Tuning a nanobody against YALI0C02893p

The target is YALI0C02893p from Yarrowia lipolytica, or possibly one domain of it: MLVTTSCGKFQLELYDQDNQAAVLEFESLVDLNQISEKPISKSDKYLGVSVSKSSPPAVDSLKITGAGIVAFLDKQLIISVAPIPELTNASIFGRVSQGLAVVEALIDSSDPVIYSIEADSEGTY

The starting binder is a 114-residue nanobody: QVQLVESGGGLVQVGGSLRLSCVVSGSVSSMPVMGWYRQAPGKRREMVADIWIDGRTDYAGSVKGRFTISRDNAKKTSYLQMNNVKPEDTGVYYCRLIPGKNYWGQGTQVTVSS

A model of the two together, with the target as the first chain:
Amino acid sequence: MLVTTSCGKFQLELYDQDNQAAVLEFESLVDLNQISEKPISKSDKYLGVSVSKSSPPAVDSLKITGAGIVAFLDKQLIISVAPIPELTNASIFGRVSQGLAVVEALIDSSDPVIYSIEADSEGTY
Amino acid sequence: QVQLVESGGGLVQVGGSLRLSCVVSGSVSSMPVMGWYRQAPGKRREMVADIWIDGRTDYAGSVKGRFTISRDNAKKTSYLQMNNVKPEDTGVYYCRLIPGKNYWGQGTQVTVSS
Repeated sequence: MLVTTSCGKFQLELYDQDNQAAVLEFESLVDLNQISEKPISKSDKYLGVSVSKSSPPAVDSLKITGAGIVAFLDKQLIISVAPIPELTNASIFGRVSQGLAVVEALIDSSDPVIYSIEADSEGTY
Repeated sequence: QVQLVESGGGLVQVGGSLRLSCVVSGSVSSMPVMGWYRQAPGKRREMVADIWIDGRTDYAGSVKGRFTISRDNAKKTSYLQMNNVKPEDTGVYYCRLIPGKNYWGQGTQVTVSS
């Protein structure tokens, strides 16, 4: 999926084989415009967007071992910018496959915005 | 309320140049990203170029080094300069605003003759 932001573009790879429930929830949120142009929370470990639903269950085989991990946590959609090995309740469902520097720039931005999230096929027909 | 109108399409020979324009009219408060997409016959619509309001750009790999996107914020206009065109550049070119799901122009045909 392609994400267009105030700081550039980045791409997501979704783990639909490893966490189908979270991938389906994420795709539903995208289709309902529940992520784009919403307030972004920031920390030194991740950025987050509040979502209206309870997080899907965590998958034991997945851990936040570095930057660019995408997960649900405590009614937030998050993207990591550092390892968070102590987090065991995040429902990890994807990663930043290209453009991690854009995610890091969003952390440093005074007015970060996600403008759009599009699947490659949704930009056609 | 918002309309996007492309112009500058037409017939061009391989290796030639064209300049496309997109004028935005109507009530829009900001245009943080203006883009150009294209659709060839029998293919999916693809991103060609985007330009942020501060002048940053991004290009599809297939056009990088040959096409240049620019914008005039006072005129609410984006431009696509197409140089060294190839047969693969044939298609309908659409301008777009981001964010916004339905901010598309009607398209302008570009045909590259070999």

The site combines strands and loops near the two ends of the target sequence. One stretch runs from T4 to K9, another from Y115 to Y125, and the target's E37 lies close by. The nanobody meets this surface with all three of its CDR loops and a little framework. Residues are numbered sequentially along each chain, without an antibody numbering scheme.

All structures and binding effects here come from computation rather than measurement. Each variant is built on, and compared with, the best design so far, called the parent sequence.

The first variant pairs D54G in CDR2 with P99R in CDR3, and predicted affinity decreases sharply. In the parent, the binder's D54 makes no steady contact with the target, whereas P99 rests against the target's E37 and Y115. The variant has no reliable pose. Trading a compact, rigid ring for a long, flexible arginine is the likelier cause, though glycine could also loosen CDR2.

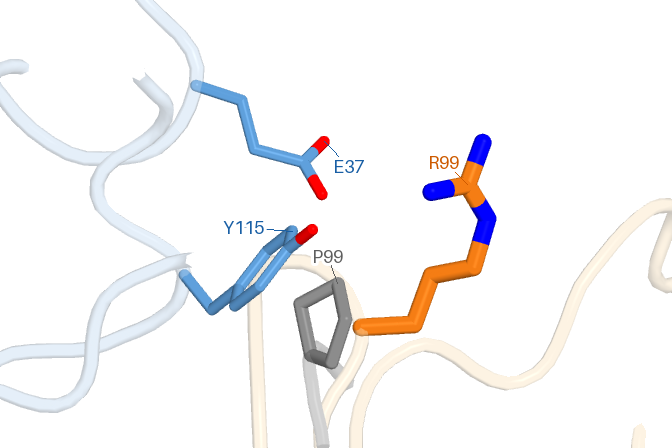
P99R beside the target's E37 and Y115, with the old side chain in gray, the new one in orange and target residues in blue. Here and below, any dashes link polar atoms that lie close in one sampled model; a bond that most other predictions lack is treated as absent in the text.

R96F with P99A, both in CDR3, also ranks far lower. The binder's R96 forms a salt bridge with the target's E118, which phenylalanine cannot do. Alanine is small enough for position 99 but lacks the ring that restrains the backbone and lies against the target's Y115. Either loss could explain why no convincing complex emerges.

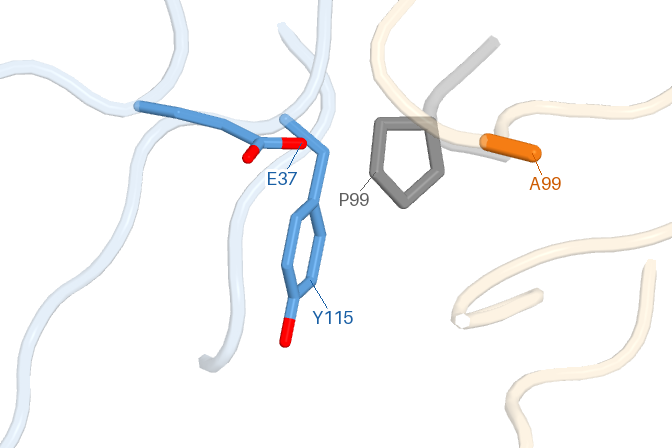
P99A shown with the target's E37 and Y115.

For R56K and P99K together, predicted affinity is lower. The parent's R56, in CDR2, hydrogen bonds to the backbone of the target's S6 and C7 and packs against C7. Lysine keeps the charge but has a smaller polar tip, while the second lysine displaces the CDR3 proline. The pose is too uncertain to show what either one touches.

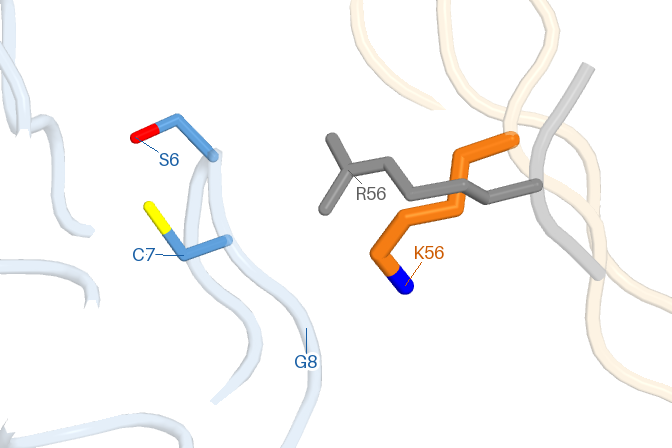
R56K next to the target's S6, C7 and G8.

Combining R56P and D58A in CDR2 increases predicted affinity. Proline gives up the arginine's hydrogen bonds and makes no lasting contact, so those bonds appear dispensable. At position 58, the aspartate only grazed the target's K9, whereas alanine packs against it. Elsewhere, the binder's M47 now meets K9 as well, its Y37 hydrogen bonds to the target's E118, and its I98 reaches the target's Y115.

A small nonpolar side chain may suit the hydrocarbon stem of K9 and let the surfaces settle closer, although the proline could contribute by shaping the loop. Both changes enter the parent sequence.

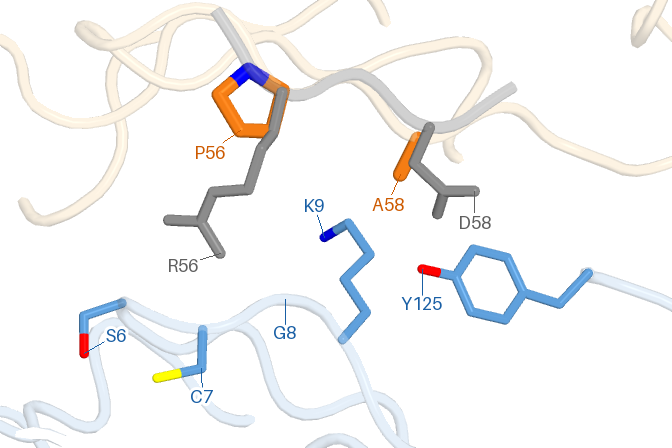
R56P and D58A with the target's S6, C7, G8, K9 and Y125.

P32W in CDR1, together with D50E in CDR2, is predicted to be strongly deleterious. The binder's P32 lies against the target's Y115, and D50 both packs on the target's K9 and forms a salt bridge with it. Tryptophan adds considerable bulk, and glutamate carries the same charge one carbon farther out. Either might spoil a close fit, and no dependable pose is found.

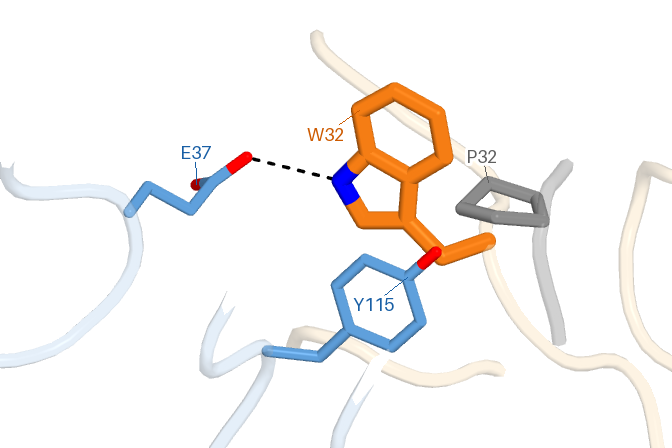
P32W near the target's E37 and Y115.

With D50Y and R96N, predicted affinity falls a long way. These changes remove the binder's charged partners for the target's K9 and E118, respectively. Tyrosine and asparagine can hydrogen bond, but neither can form a salt bridge, which probably explains why the binder no longer finds a clear position.

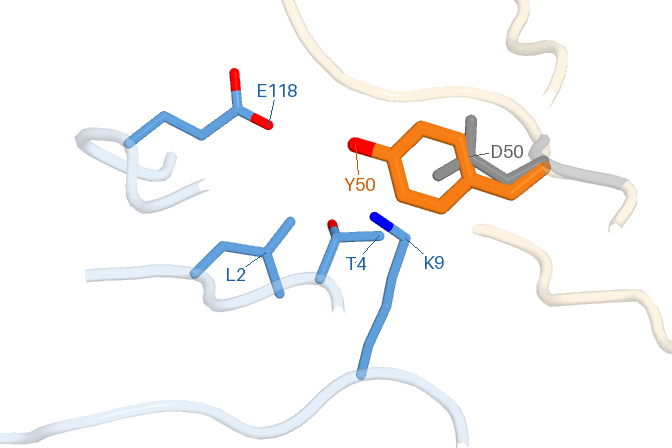
D50Y laid onto the parent's pose, with the target's L2, T4, K9 and E118.

The variant carrying P32L and W52Y ranks much lower. In the parent's CDR2, W52 covers the target's G8 and K9 and hydrogen bonds to the backbone of T5. Glycine leaves an open surface that suits a broad, flat ring. Tyrosine is narrower and holds its donor elsewhere, while leucine alters the CDR1 contact with the target's Y115. Without a trustworthy pose, the two effects cannot be separated.

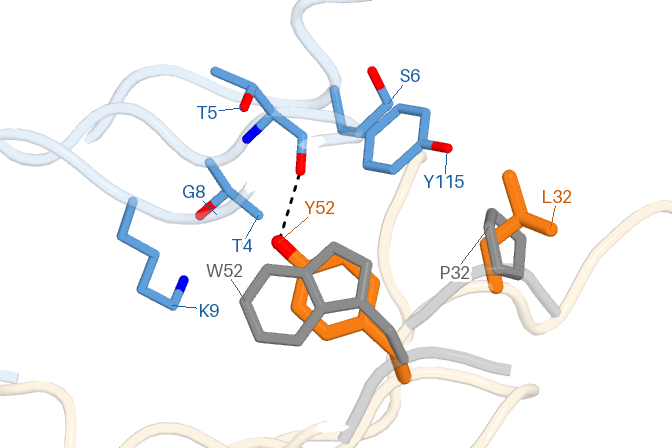
W52Y and P32L among the target's T4, T5, S6, G8, K9 and Y115.

R96H plus P99S is computed to be highly unfavorable. Histidine is shorter than arginine and mostly uncharged at neutral pH, making it a poor partner for the target's E118. Serine replaces the ring beside the target's Y115 with a small polar group and frees the backbone. The binding geometry is left unresolved.

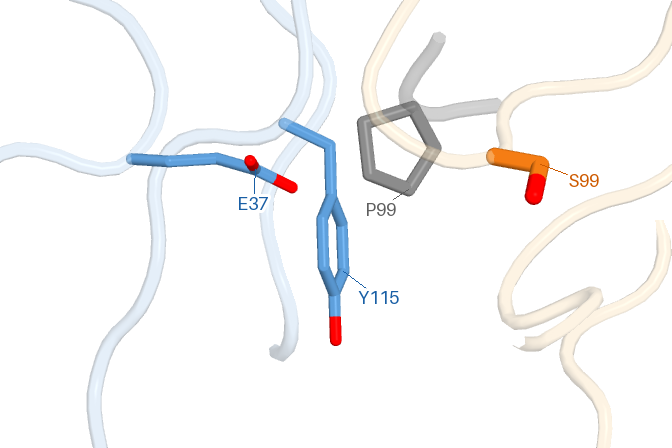
P99S beside the target's E37 and Y115.

When Y59E in CDR2 joins I98Y in CDR3, predicted affinity is higher. Position 59 stays peripheral: tyrosine brushed the target's Y125, and glutamate brushes T124 and Y125. At position 98, isoleucine packed on the target's T4 and Y115. Tyrosine keeps those contacts, extends to S116 and hydrogen bonds to K9, linking the two stretches of the site.

Neighboring CDR3 residues engage too. The binder's G100 forms a backbone-to-backbone hydrogen bond with the target's Y115, and K101 bonds to the backbone of the target's I117 while packing on E118. The contacts point to I98Y as the main contributor, but it is not tested alone. Both changes are carried forward.

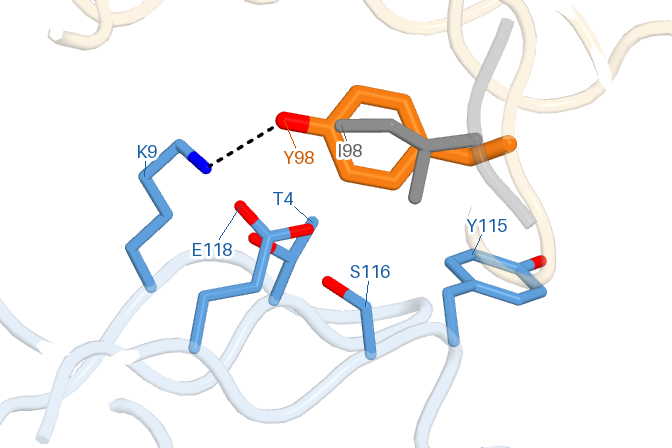
I98Y with the target's T4, K9, Y115, S116 and E118.

Against this new parent, D50T with Y98F lowers predicted affinity steeply. Threonine lacks the charge for the salt bridge to the target's K9, and phenylalanine keeps the ring but drops the hydroxyl that bonds to the same lysine. The modelled complex becomes unreliable, plausibly because K9 loses both polar partners at once.

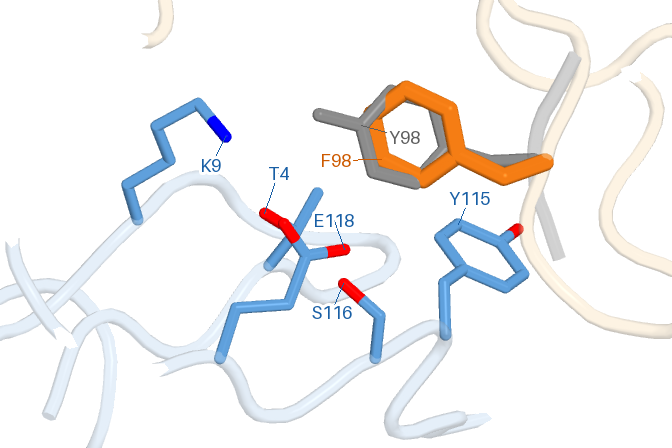
Y98F placed on the parent's pose, with the target's T4, K9, Y115, S116 and E118.

Y98V and P99N, adjacent in CDR3, give a variant that ranks far below the parent. Valine has neither tyrosine's reach across the target's T4, Y115 and S116 nor its hydroxyl for K9. Asparagine removes the proline next door. No firm pose results, perhaps because the loop loses both contact area and rigidity.

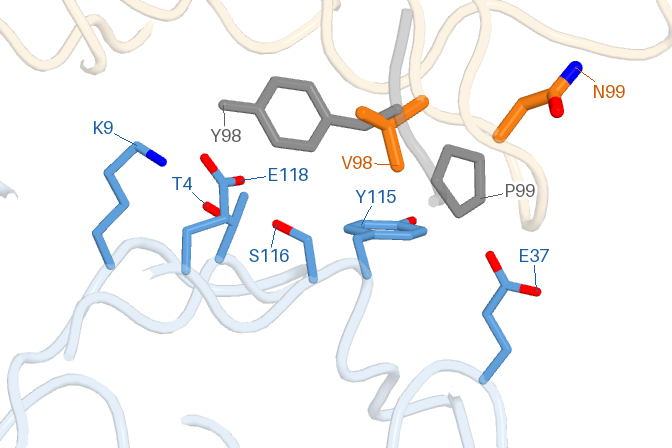
Y98V and P99N with the target's T4, K9, E37, Y115, S116 and E118.

The pair A58I and R96D is predicted to be very deleterious. Isoleucine puts a branched side chain where alanine fits against the target's K9. Aspartate reverses the charge facing the target's E118, turning an attraction into a likely repulsion. That alone might account for the uncertain pose, so this says little about how much room position 58 has.

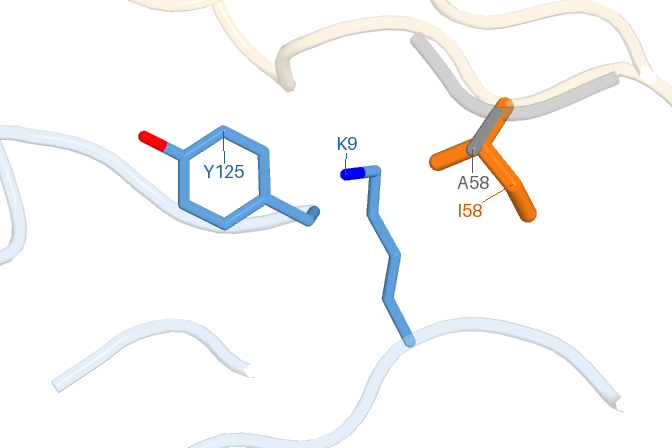
A58I overlaid on the parent's pose, near the target's K9 and Y125.

Predicted affinity is much lower with W52N and G100S. Asparagine cannot cover the target's G8 and K9 as tryptophan does. The parent's G100 bonds to the target's Y115 through its backbone, which serine could do in principle, but a side chain may crowd the contact or restrict the loop's shape. The variant settles into no clear arrangement.

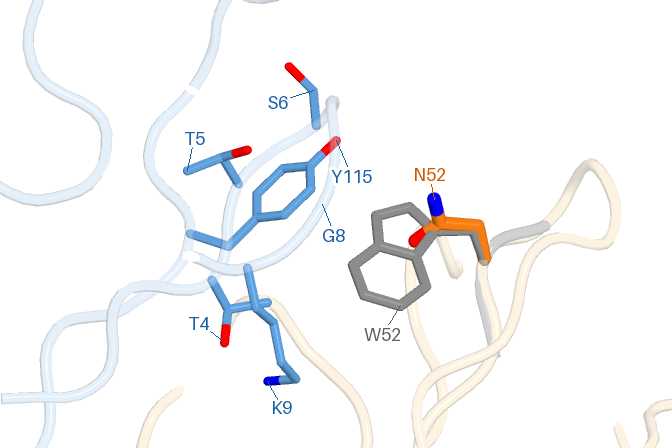
W52N laid onto the parent's pose, with the target's T4, T5, S6, G8, K9 and Y115.

A58P with Y98R ranks far lower. The binder adopts a different pose, in which position 58 no longer holds a contact with the target's K9. R98 leaves the tyrosine's partners behind: it forms a salt bridge with the target's E27, hydrogen bonds to S28 and the backbone of L24, and packs on L24 and E27. A positive charge may be unwelcome near K9, and these attractive-looking new contacts do not make up for the original fit.

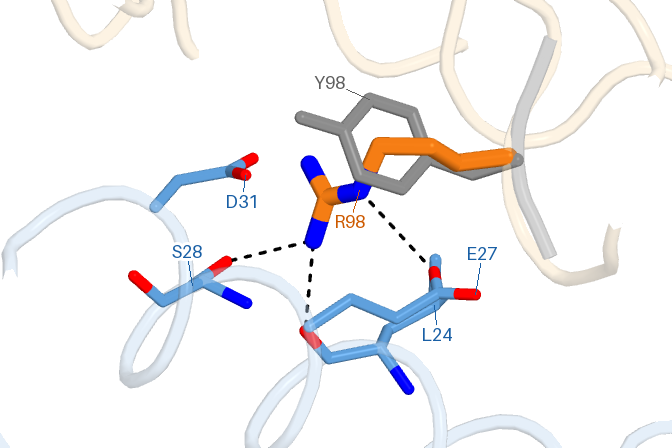
Y98R with the target's L24, E27, S28 and D31, the parent binder laid onto the variant's pose.

Changing M34L in CDR1 along with P99D in CDR3 decreases predicted affinity greatly, leaving no credible pose. The binder's M34 has no steady target contact, and leucine is a conservative replacement, although it could affect the nanobody's own packing. Suspicion falls more on the aspartate, which removes the proline ring and brings a negative charge toward the target's E37.

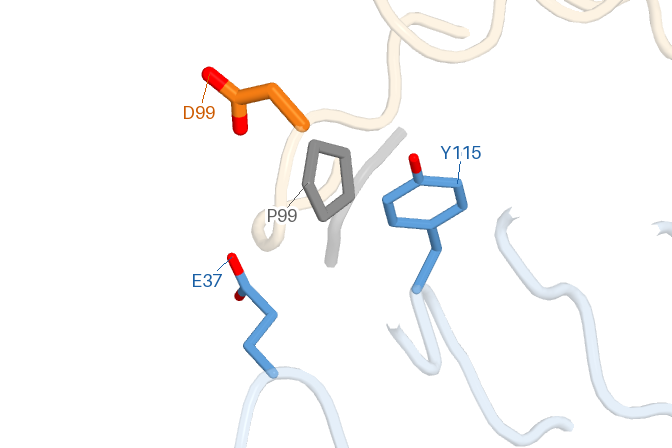
P99D placed on the parent's pose, beside the target's E37 and Y115.

Together, D50W and G100Y are computed to be strongly unfavorable. Tryptophan abolishes the salt bridge to the target's K9, and tyrosine adds a large ring where the binder's backbone approaches the target's Y115. Crowding at either position is plausible, but the pose is too poorly defined to confirm it.

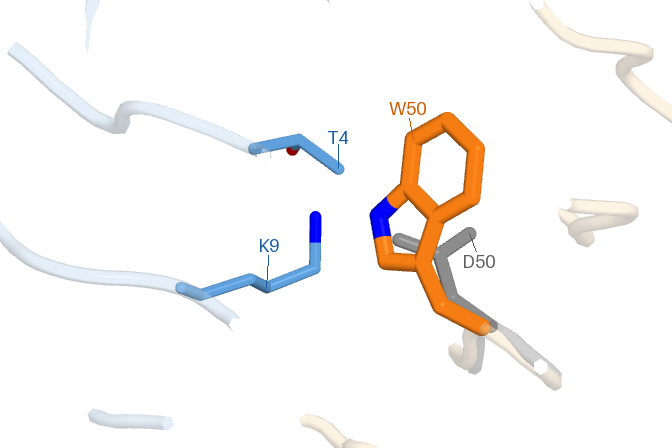
D50W overlaid on the parent's pose, with the target's T4 and K9.

D50Y paired with K101H brings a large drop in predicted affinity and no well-defined complex. Position 50 again loses the charge that complements the target's K9. Histidine at 101 lacks the length and dependable positive charge of the lysine, which reaches the target's I117 backbone and lies along E118. Both changes may contribute.

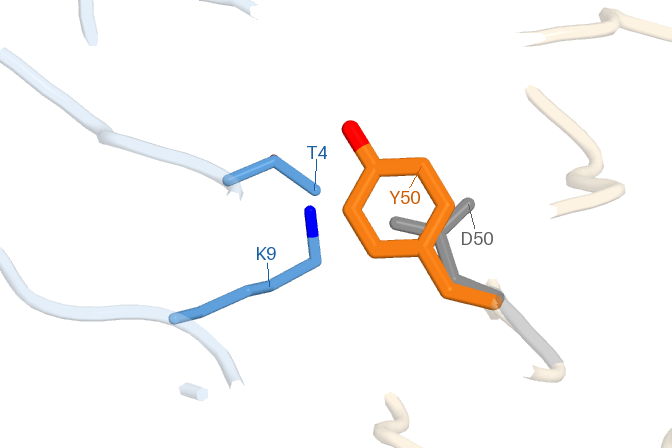
D50Y laid onto the parent's pose, next to the target's T4 and K9.

The best design overall carries R56P, D58A, Y59E and I98Y. It ranks far higher than the starting nanobody, and its modelled interface is moderately confident.

Its sequence is: QVQLVESGGGLVQVGGSLRLSCVVSGSVSSMPVMGWYRQAPGKRREMVADIWIDGPTAEAGSVKGRFTISRDNAKKTSYLQMNNVKPEDTGVYYCRLYPGKNYWGQGTQVTVSS

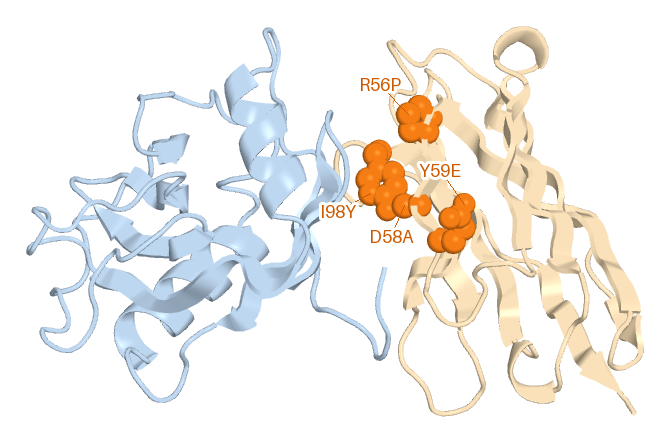
The final complex, with the target in pale blue, the binder in pale orange and the side chains that differ from the start as orange spheres.

The predictions favor a binder that surrounds the target's K9. That means a short acid at 50 for the salt bridge, tryptophan at 52 over the neighboring glycine, a small nonpolar residue at 58, and tyrosine at 98, whose hydroxyl meets the lysine while its ring reaches Y115. The target's Y115 is also served by the binder's P32, V33 and P99 and by the backbone of G100. Its E118 is matched by arginine at 96, supported by the binder's Y37 and K101. At the edge, the binder's M47, A60 and G61 meet the target's T124 and Y125, while positions 56 and 59 seem to need no strong contact.

Since every change comes paired with another, these preferences are inferences. On that basis, the predictions argue against disturbing the charge pairs at 50 and 96, shrinking the aromatic rings at 52 and 98, adding bulk at 32 or 100, and replacing the proline at 99.